Q: The target is the NusB/RsmB/TIM44 domain-containing protein from Actinomycetota. The structures and outcomes discussed here are all computed, and no binding has been measured.
Target sequence: MKDFRTVSFETIFDANLNFEKVEVIKNKLAENQLLRCNQLIENTKNNSERILNSIETYSKNWSYNRIGKVEKCTLTLGISELIMNLTPKKVIISEWVKLTDIHSSESGAKFVNGILNSVSKEIE
Starting binder: MEISPEELIRRIIRIFRRYRSGRERFFFLFGADEEEEEVAREIYRRYGKKKLKQLRKQFAFFLLFDADDEQFERFLRRFLQ

In silico complex, binder last:
């Protein structure tokens, strides 16, 4: 069974920018997970400028365009979830780092972990 | 002379291409230089403060996910109708 983080990631990674219509993915989620997926995507839309600035700030030697696509997605959604502050920060970071490791690499996961930790300290 | 709606769209797409190409760091969207500020003033004047705020959010959104020029243009034409 897929959770809201996996479904949100798959929706964005497909390069189909239809965030307004999450109904395509509702048949694979429990009702509460669908609500969380919609909340995460909506928060990402509402905070896109802040998220972009955070990634640029904490990626240090890397411009945004040099970050891999998986890492871009997990960073973006991870920062969005940190901003929502509805789940303990350590759980948020762990879950998005795990997704990065699954879909990219151990080095990608370490990169995402470093940035998400830095951002989490700023948010409080 | 008033900038045509088509010319305004072309300017916004030109700005998007600059950020997509990696030549600009992502600070102060629509405020980084004179061209960006001029576009921001035109959007504010024609559509209001809320529309400009929404444009910044959507612009950043399309940059975050590596949207190409065609995807951004389709959005922009609907957004400014």
């Amino acid at each position: 069974m897929k959770d809201f983080r996996t479904v949100s990631f798959e929706t964005i990674f497909d390069a189909n920018l239809n965030f307004e219509k999450v109904e395509v993915i509702k048949n694979k989620l429990a009702e509460n997970q669908l609500l969380r997926c919609n909340q995460l995507i909506e928060n990402t839309k509402n905070n896109s400028e802040r998220i972009l600035n955070s990634i640029e700030t904490y990626s240090k030697n890397w411009s945004y365009n040099r970050i891999g696509k998986v890492e871009k997605c997990t960073l973006t959604l991870g920062i969005s979830e940190l901003i929502m502050n509805l789940t303990p920060k350590k759980v948020i970071i762990s879950e998005w780092v795990k997704l990065t490791d699954i879909h990219s690499s151990e080095s990608g996961a370490k990169f995402v972990n470093g940035i998400l930790n830095s951002v989490s300290k700023e948010i409080e | 002379m008033e900038i045509s709606p088509e010319e305004l769209i072309r300017r916004i797409i030109r700005i998007f291409r600059r950020y997509r190409s990696g030549r600009e760091r992502f600070f102060f969207l629509f405020g980084a230089d004179e061209e960006e500020e001029e576009v921001a003033r035109e959007i504010y004047r024609r559509y209001g403060k809320k529309k400009l705020k929404q444009l910044r959010k959507q612009f950043a959104f399309f940059l975050l996910f590596d949207a190409d020029d065609e995807q951004f243009e389709r959005f922009l034409r609907r957004f400014l109708q």
The starting design is the first template. Step 1 is L64M, near the end of the binder's helix 3. Is the L64M variant a stronger binder than the template?

A: No, it is predicted to be weaker, so the template stays. Binder Leu64 packs on the target's Ser48, Ile51, Leu52, Tyr64 and Thr76, and its backbone hydrogen-bonds to Tyr64. Met64 isn't placed reliably, so its new contacts can't be read. Perhaps its longer, more flexible side chain suits this mostly nonpolar patch less well.

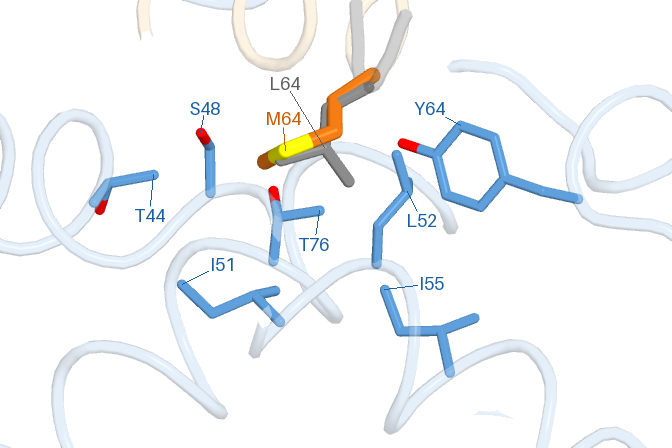
Close-up of L64M, with the old side chain gray, the new one orange and the target's residues, including Ile51, Leu52, Tyr64 and Thr76, in blue. Each close-up shows one of several predicted models, with close polar atoms joined by dashes; the discussion ignores those that don't recur across predictions.

Q: Step 2 joins three edits: Y19Q in helix 1, F26R in the loop after it, and L64F. Is this variant predicted to be the better binder?

A: No, it is predicted to be worse, and the template is unchanged. Binder Tyr19 only grazes the target's Asn65, but Phe26 packs on Leu52, Glu56 and Tyr64, and Leu64 has the contacts described above. None of the three replacements is placed with confidence. One possible reason is that Phe64 is too bulky for Leu64's site, but the edits came together and can't be judged separately.

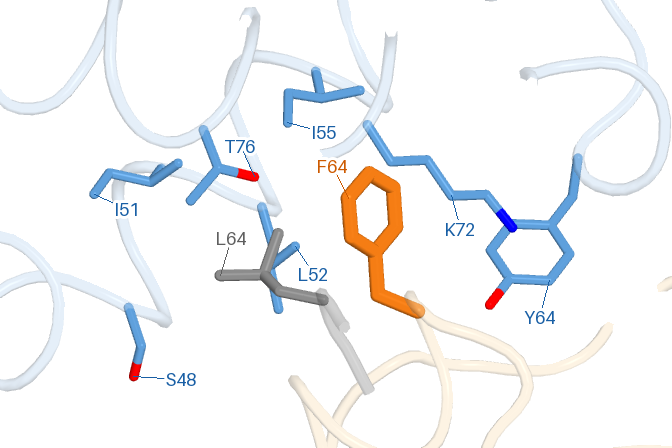
Close-up of L64F, with target residues including Ile51, Leu52, Tyr64 and Thr76.

Q: Step 3 is F26P, in the same loop. Does F26P compromise predicted binding relative to the template?

A: No, it is predicted to match it, and the template is kept. Phe26 packs on the target's Leu52, Glu56 and Tyr64, while Pro26 makes only slight contact with Asn53. Elsewhere, binder Phe61 gains packing on Ser48. That gain may offset the loss of the aromatic ring.

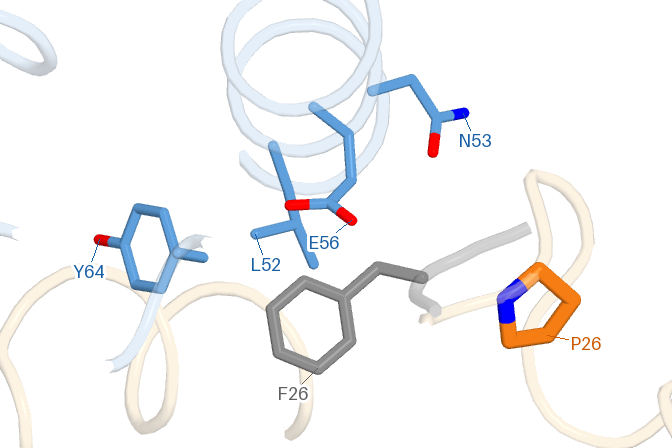
Close-up of F26P, with target residues Leu52, Asn53, Glu56 and Tyr64.

Q: Step 4 places three edits along helix 3: A60V, F62L and L64F. Is this variant a stronger binder than the template?

A: No, it is predicted to be much weaker, and the template stays. Binder Ala60 packs on the target's Ser48 and Glu49, Phe62 has no steady target contact, and Leu64 has its usual broad packing. The new side chains have no dependable placement. Added bulk at 60 and 64 may crowd the interface, though the step can't say which edit matters most.

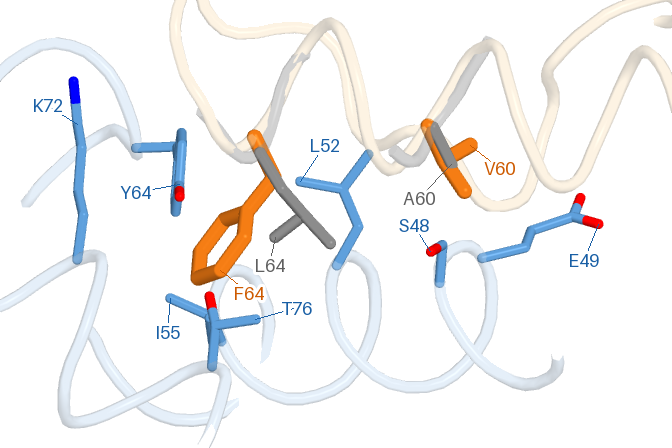
Close-up of A60V and L64F, laid onto the earlier design's pose, with target residues including Ser48, Glu49, Leu52 and Tyr64.

Q: Step 5 is L64V, alone. Is the L64V variant predicted to be the better binder here?

A: No, it is predicted to be far worse, and the template holds. Leu64 reaches the target's Ser48, Ile51, Leu52, Tyr64 and Thr76, whereas Val64 has no confident placement. Valine is nonpolar too, but smaller, so it probably fills less of the space that leucine occupies.

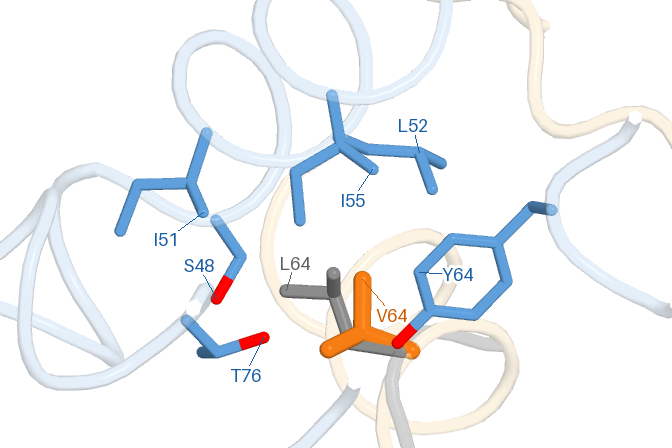
Close-up of L64V, laid onto the earlier design's pose, with target residues including Ser48, Ile51, Leu52 and Thr76.

Q: Step 6 is Q71N, in the binder's helix 4. Does Q71N compromise predicted binding relative to the template?

A: No, it is a predicted improvement, and Asn71 goes into the new template. Gln71 packs on the target's Leu17. Asn71 instead packs on Asn16, and its side chain hydrogen-bonds to that residue's backbone. Binder Lys57 also gains a hydrogen bond from its backbone to Ser48. The shorter amide side chain may simply suit this polar stretch of loop better.

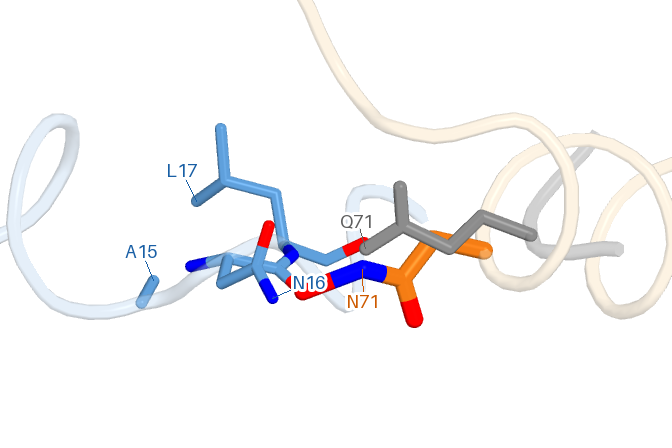
Close-up of Q71N, with target residues Ala15, Asn16 and Leu17.

Q: Step 7 is F61H, in the middle of helix 3's target-facing stretch. Is the F61H variant a stronger binder than the template?

A: No, the prediction is a much weaker one, so the template is retained. Phe61 packs on the target's Thr44 and Lys45. His61 can't be placed with confidence. Histidine is aromatic but smaller and more polar, which may cost it nonpolar packing.

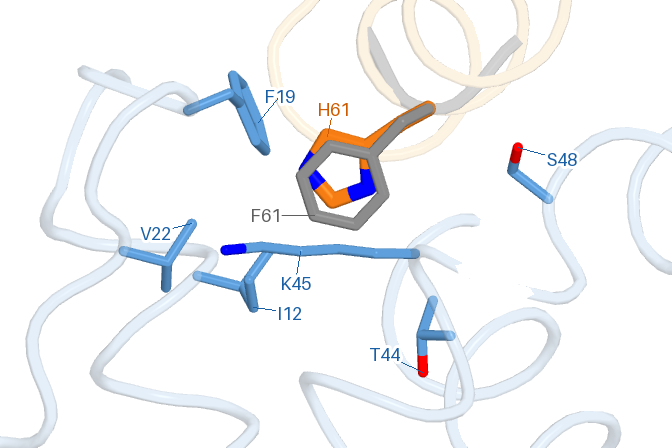
Close-up of F61H, laid onto the earlier design's pose, with target residues including Phe19, Thr44, Lys45 and Ser48.

Q: Step 8 is L64D. Is the L64D variant predicted to be the better binder?

A: No, it is predicted to be far worse, and the template doesn't change. In this template, Leu64 packs on the target's Ser48, Ile51, Leu52 and Thr76 and keeps its backbone hydrogen bond to Tyr64. No reliable position is found for Asp64. A negative charge probably sits poorly beside Ile51 and Leu52.

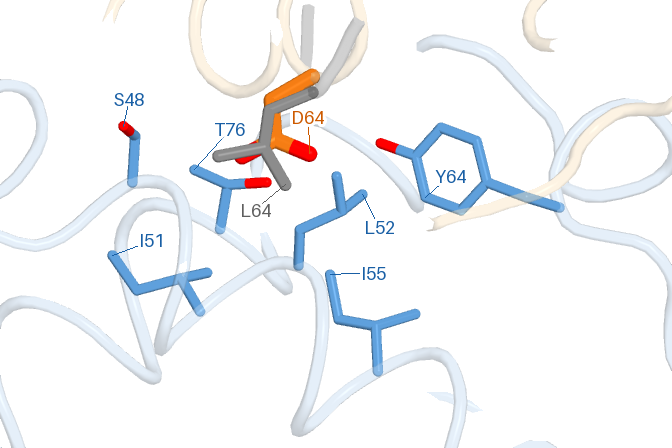
Close-up of L64D, laid onto the earlier design's pose, with target residues including Ser48, Ile51, Leu52 and Thr76.

Q: Step 9 makes three edits in helix 3: K57Q, A60L and L64W. Does this variant compromise predicted binding relative to the template?

A: Yes, severely, according to the prediction, and the template stays. Binder Lys57 hydrogen-bonds to the target's Ser48 through its backbone, Ala60 packs on Ser48 and Glu49, and Leu64 covers its nonpolar patch. All three replacements lack a trustworthy placement. Leu60 and Trp64 are both larger than what they replace, so crowding is a plausible cause, but no single edit can be blamed.

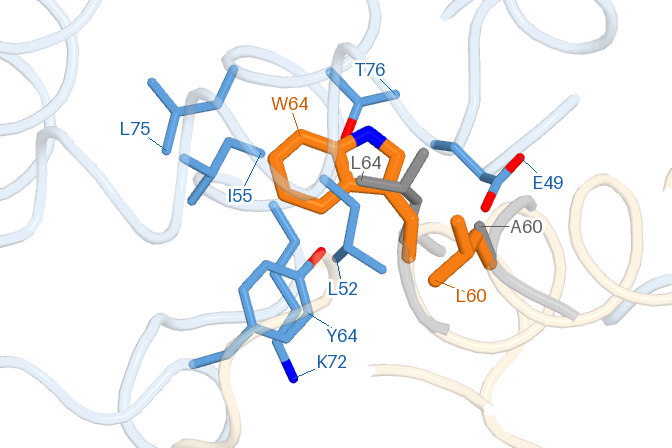
Close-up of A60L and L64W, laid onto the earlier design's pose, with target residues including Glu49, Leu52, Tyr64 and Thr76.

Q: Step 10 is Q58A, also in helix 3. Is the Q58A variant a stronger binder than the template?

A: Yes, it is predicted to be stronger, and Ala58 joins Asn71 in the new template. Neither Gln58 nor Ala58 has a steady target contact. The changes are in its neighbors: binder Phe61 and Phe62 gain packing on the target's Leu17, and Phe75 gains packing on Phe19. The smaller side chain may let these rings settle closer, though the contacts don't prove it.

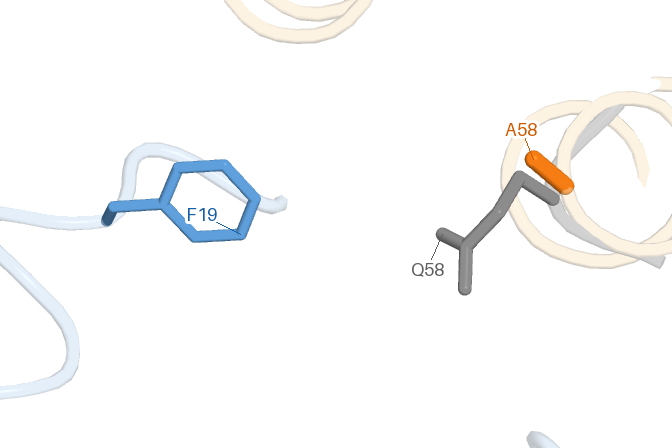
Close-up of Q58A, with target residue Phe19.

Q: Step 11 combines R56V, F61L and F62Y, all in helix 3. Is this variant predicted to be the better binder here?

A: No, it is predicted to be far worse, and the template remains. Arg56 packs on the target's Glu49 and forms a salt bridge with it. Val56 keeps the packing but, having no charge, loses the salt bridge. Leu61 gives up Leu17 but touches Phe19, Lys45 and Ser48, while Tyr62 loses Phe62's packing on Leu17 and Phe19. Binder Phe65 also loses Leu77, and Phe75 loses Phe19. The three edits' shares can't be separated.

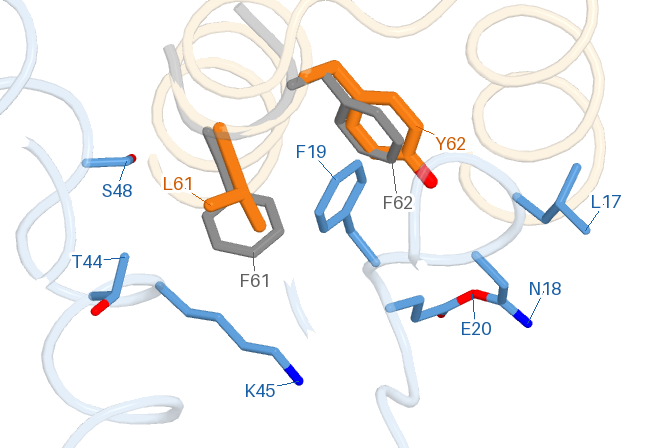
Close-up of F61L and F62Y, with target residues including Leu17, Phe19, Lys45 and Ser48.

Q: Step 12 is N71Q, which restores the starting residue in helix 4. Does N71Q compromise predicted binding relative to the template?

A: No, it is predicted to match it, so the template is kept with Asn71. Here Asn71 packs on the target's Leu17, while Gln71 only lightly touches Ala15, Asn16 and Leu17. Both are polar amides, which may be why they are interchangeable here. The advantage asparagine showed in step 6 seems to depend on the rest of the design.

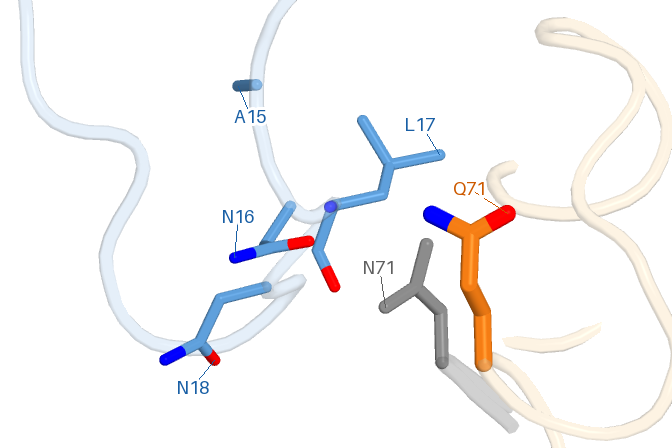
Close-up of N71Q, with target residues Ala15, Asn16, Leu17 and Asn18.

Q: Step 13 joins F26N in the loop with K57R and L64I in helix 3. Is this variant a stronger binder than the template?

A: No, it is predicted to be much weaker, and the template stands. Phe26 packs on the target's Leu52, Lys57 holds Ser48 through its backbone, and Leu64 has its broad contacts. The replacements aren't confidently placed. Asn26 is more polar than phenylalanine and may pack less well on Leu52, but the drop belongs to the trio.

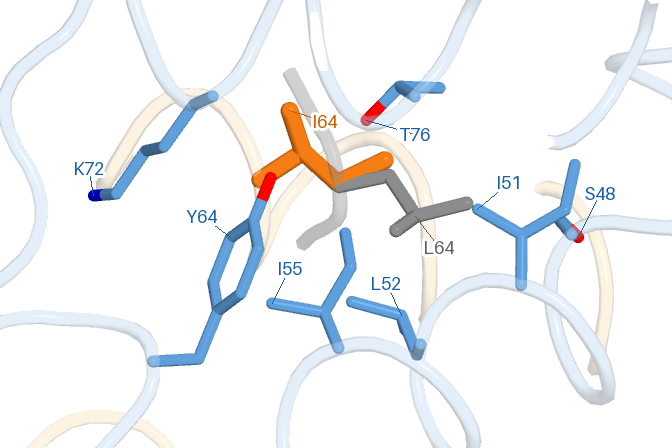
Close-up of L64I, with target residues including Ser48, Ile51, Leu52 and Thr76.

Q: Step 14 spreads its edits out: R20M in helix 1, L63M in helix 3 and A67G in the loop after helix 3. Is this variant predicted to be the better binder?

A: No, it is predicted to be far worse, and the template is unchanged. Arg20 makes light contact with the target's Asn65, Leu63 packs on Leu52, and Ala67 lightly touches Leu17. None of the new residues has a confident placement. The contacts at stake are modest and don't explain so large a fall.

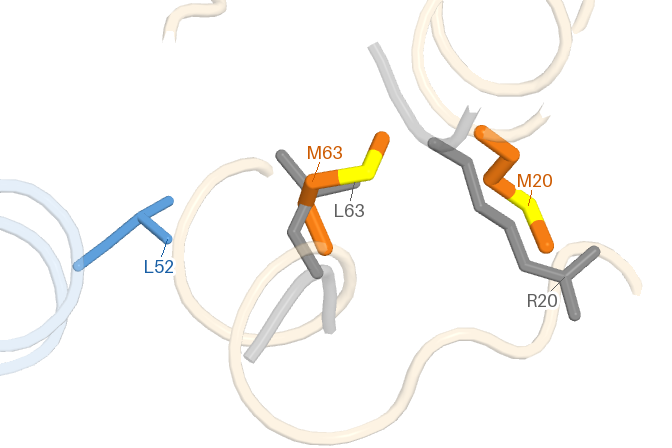
Close-up of R20M and L63M, laid onto the earlier design's pose, with target residue Leu52.

Q: Step 15 is F27Y, in the loop after helix 1. Does F27Y compromise predicted binding relative to the template?

A: Yes, the prediction is a large loss, and the template stays. Yet Phe27 and Tyr27 both make the same slight contacts, with the target's Asn53 and Glu56. The one listed loss is far off, where binder Asn71 no longer packs on Leu17. The contacts leave the size of the drop unexplained.

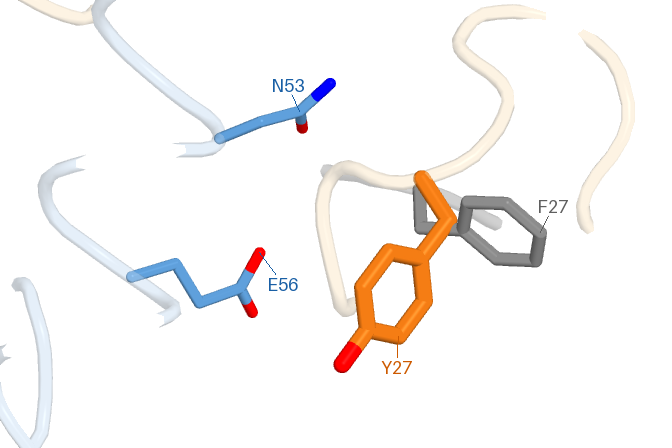
Close-up of F27Y, with target residues Asn53 and Glu56.

Q: Step 16 pairs two loop edits, F26P and F27A, with Q54E in helix 3. Is this variant a stronger binder than the template?

A: Yes, it is predicted to be stronger, and all three edits enter the template. Pro26 keeps Phe26's packing on the target's Leu52. Ala27 gives up the slight contacts with Asn53 and Glu56, and Glu54 grazes Phe19, which Gln54 doesn't steadily touch. These small shifts don't account for the gain. F26P alone made no difference in step 3, but that was on an earlier template, so the credit stays shared.

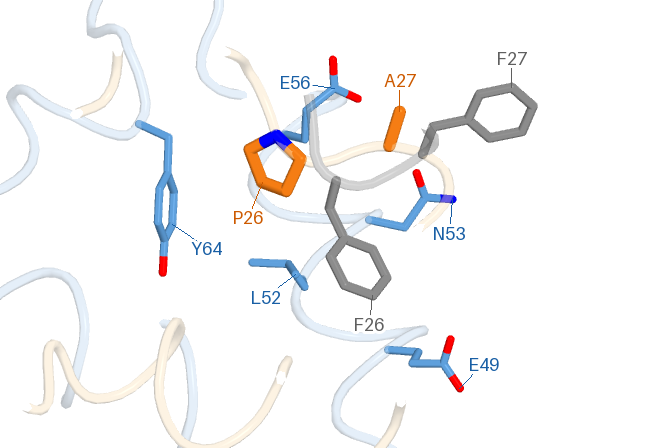
Close-up of F26P and F27A, with target residues including Leu52, Asn53, Glu56 and Tyr64.

Q: Step 17 is F61L, now on its own. Is the F61L variant predicted to be the better binder here?

A: No, it is predicted to be worse, and the template holds. Phe61 packs on the target's Leu17, Phe19 and Lys45. Leu61 reaches Phe19, Thr44, Lys45 and Ser48, but neighboring contacts disappear: binder Ala58 with Phe19, Phe62 with Leu17, and Phe65 with Leu77. The broad aromatic ring probably supports this cluster better than leucine does.

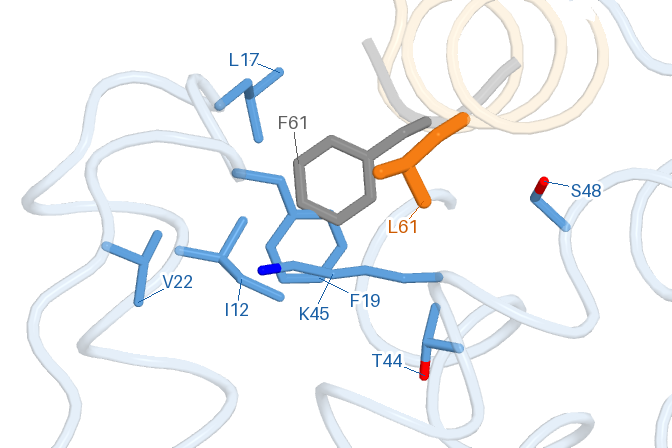
Close-up of F61L, with target residues including Leu17, Phe19, Thr44, Lys45 and Ser48.

Q: Step 18 is R25P, in the loop beside Pro26. Does R25P compromise predicted binding relative to the template?

A: No, it is predicted to match it, so the template keeps Arg25. Arg25's side chain hydrogen-bonds to the backbone of the target's Glu56. Pro25 can't do that, but it packs on Leu52, Glu56 and Tyr64. Binder Gly22 and Arg23 also gain backbone hydrogen bonds with Asn65 and Tyr64, and Leu63 packs on Leu52. These gains may balance the loss.

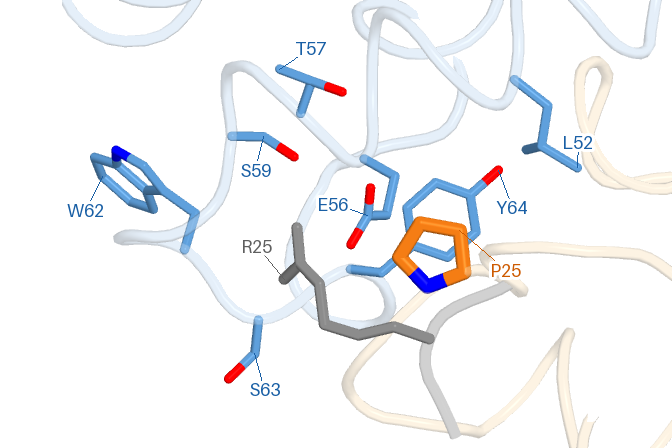
Close-up of R25P, with target residues including Leu52, Glu56 and Tyr64.

Q: Which design is the overall best, and how does it compare with the start?

A: It is the template from step 16, carrying F26P, F27A, Q54E, Q58A and Q71N. It is predicted to be far better than the starting design.
Final design: MEISPEELIRRIIRIFRRYRSGRERPAFLFGADEEEEEVAREIYRRYGKKKLKELRKAFAFFLLFDADDENFERFLRRFLQ

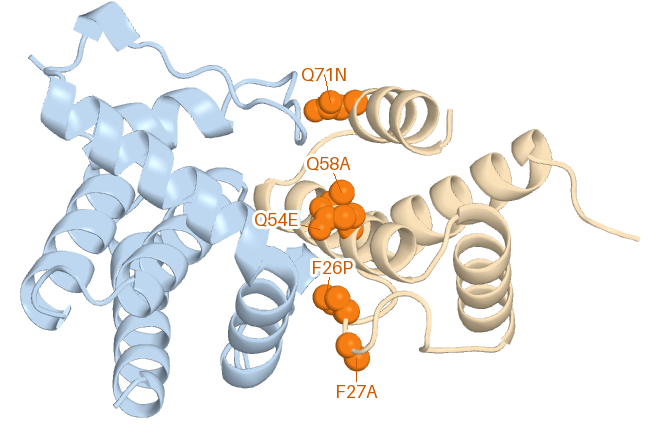
The whole final complex, with the target pale blue, the binder pale orange and the side chains that differ from the start shown as orange spheres.

Q: What does this target want from a binder?

A: The predictions favor a nonpolar face on helix 3. Position 64 wants leucine: methionine, valine and aspartate each fall short alone, and phenylalanine, tryptophan and isoleucine appear only in losing combinations. Position 61 wants phenylalanine, since histidine and leucine both lose ground alone. Phe62 and Phe65 add packing around the target's Leu17 and Leu77, but Phe62 is edited only in groups and Phe65 never.

Small side chains look useful nearby. Ala58 is favored on its own evidence. Ala60 sits against Ser48 and Glu49, and larger residues there appear only in losing groups.

Around the edge, polar and charged groups have partners: Arg56 near Glu49, Asp66 with Lys72, and Arg78 with Glu20. These are reasonable to keep, though the last two are untested. Position 71 accepts either amide, with asparagine ahead in one of two comparisons.

The loop is more forgiving at 25 and 26, where proline is tolerated. At 27, avoid tyrosine; alanine is acceptable within the winning trio. Above all, avoid charge at 64, and avoid trading away the ring at 61.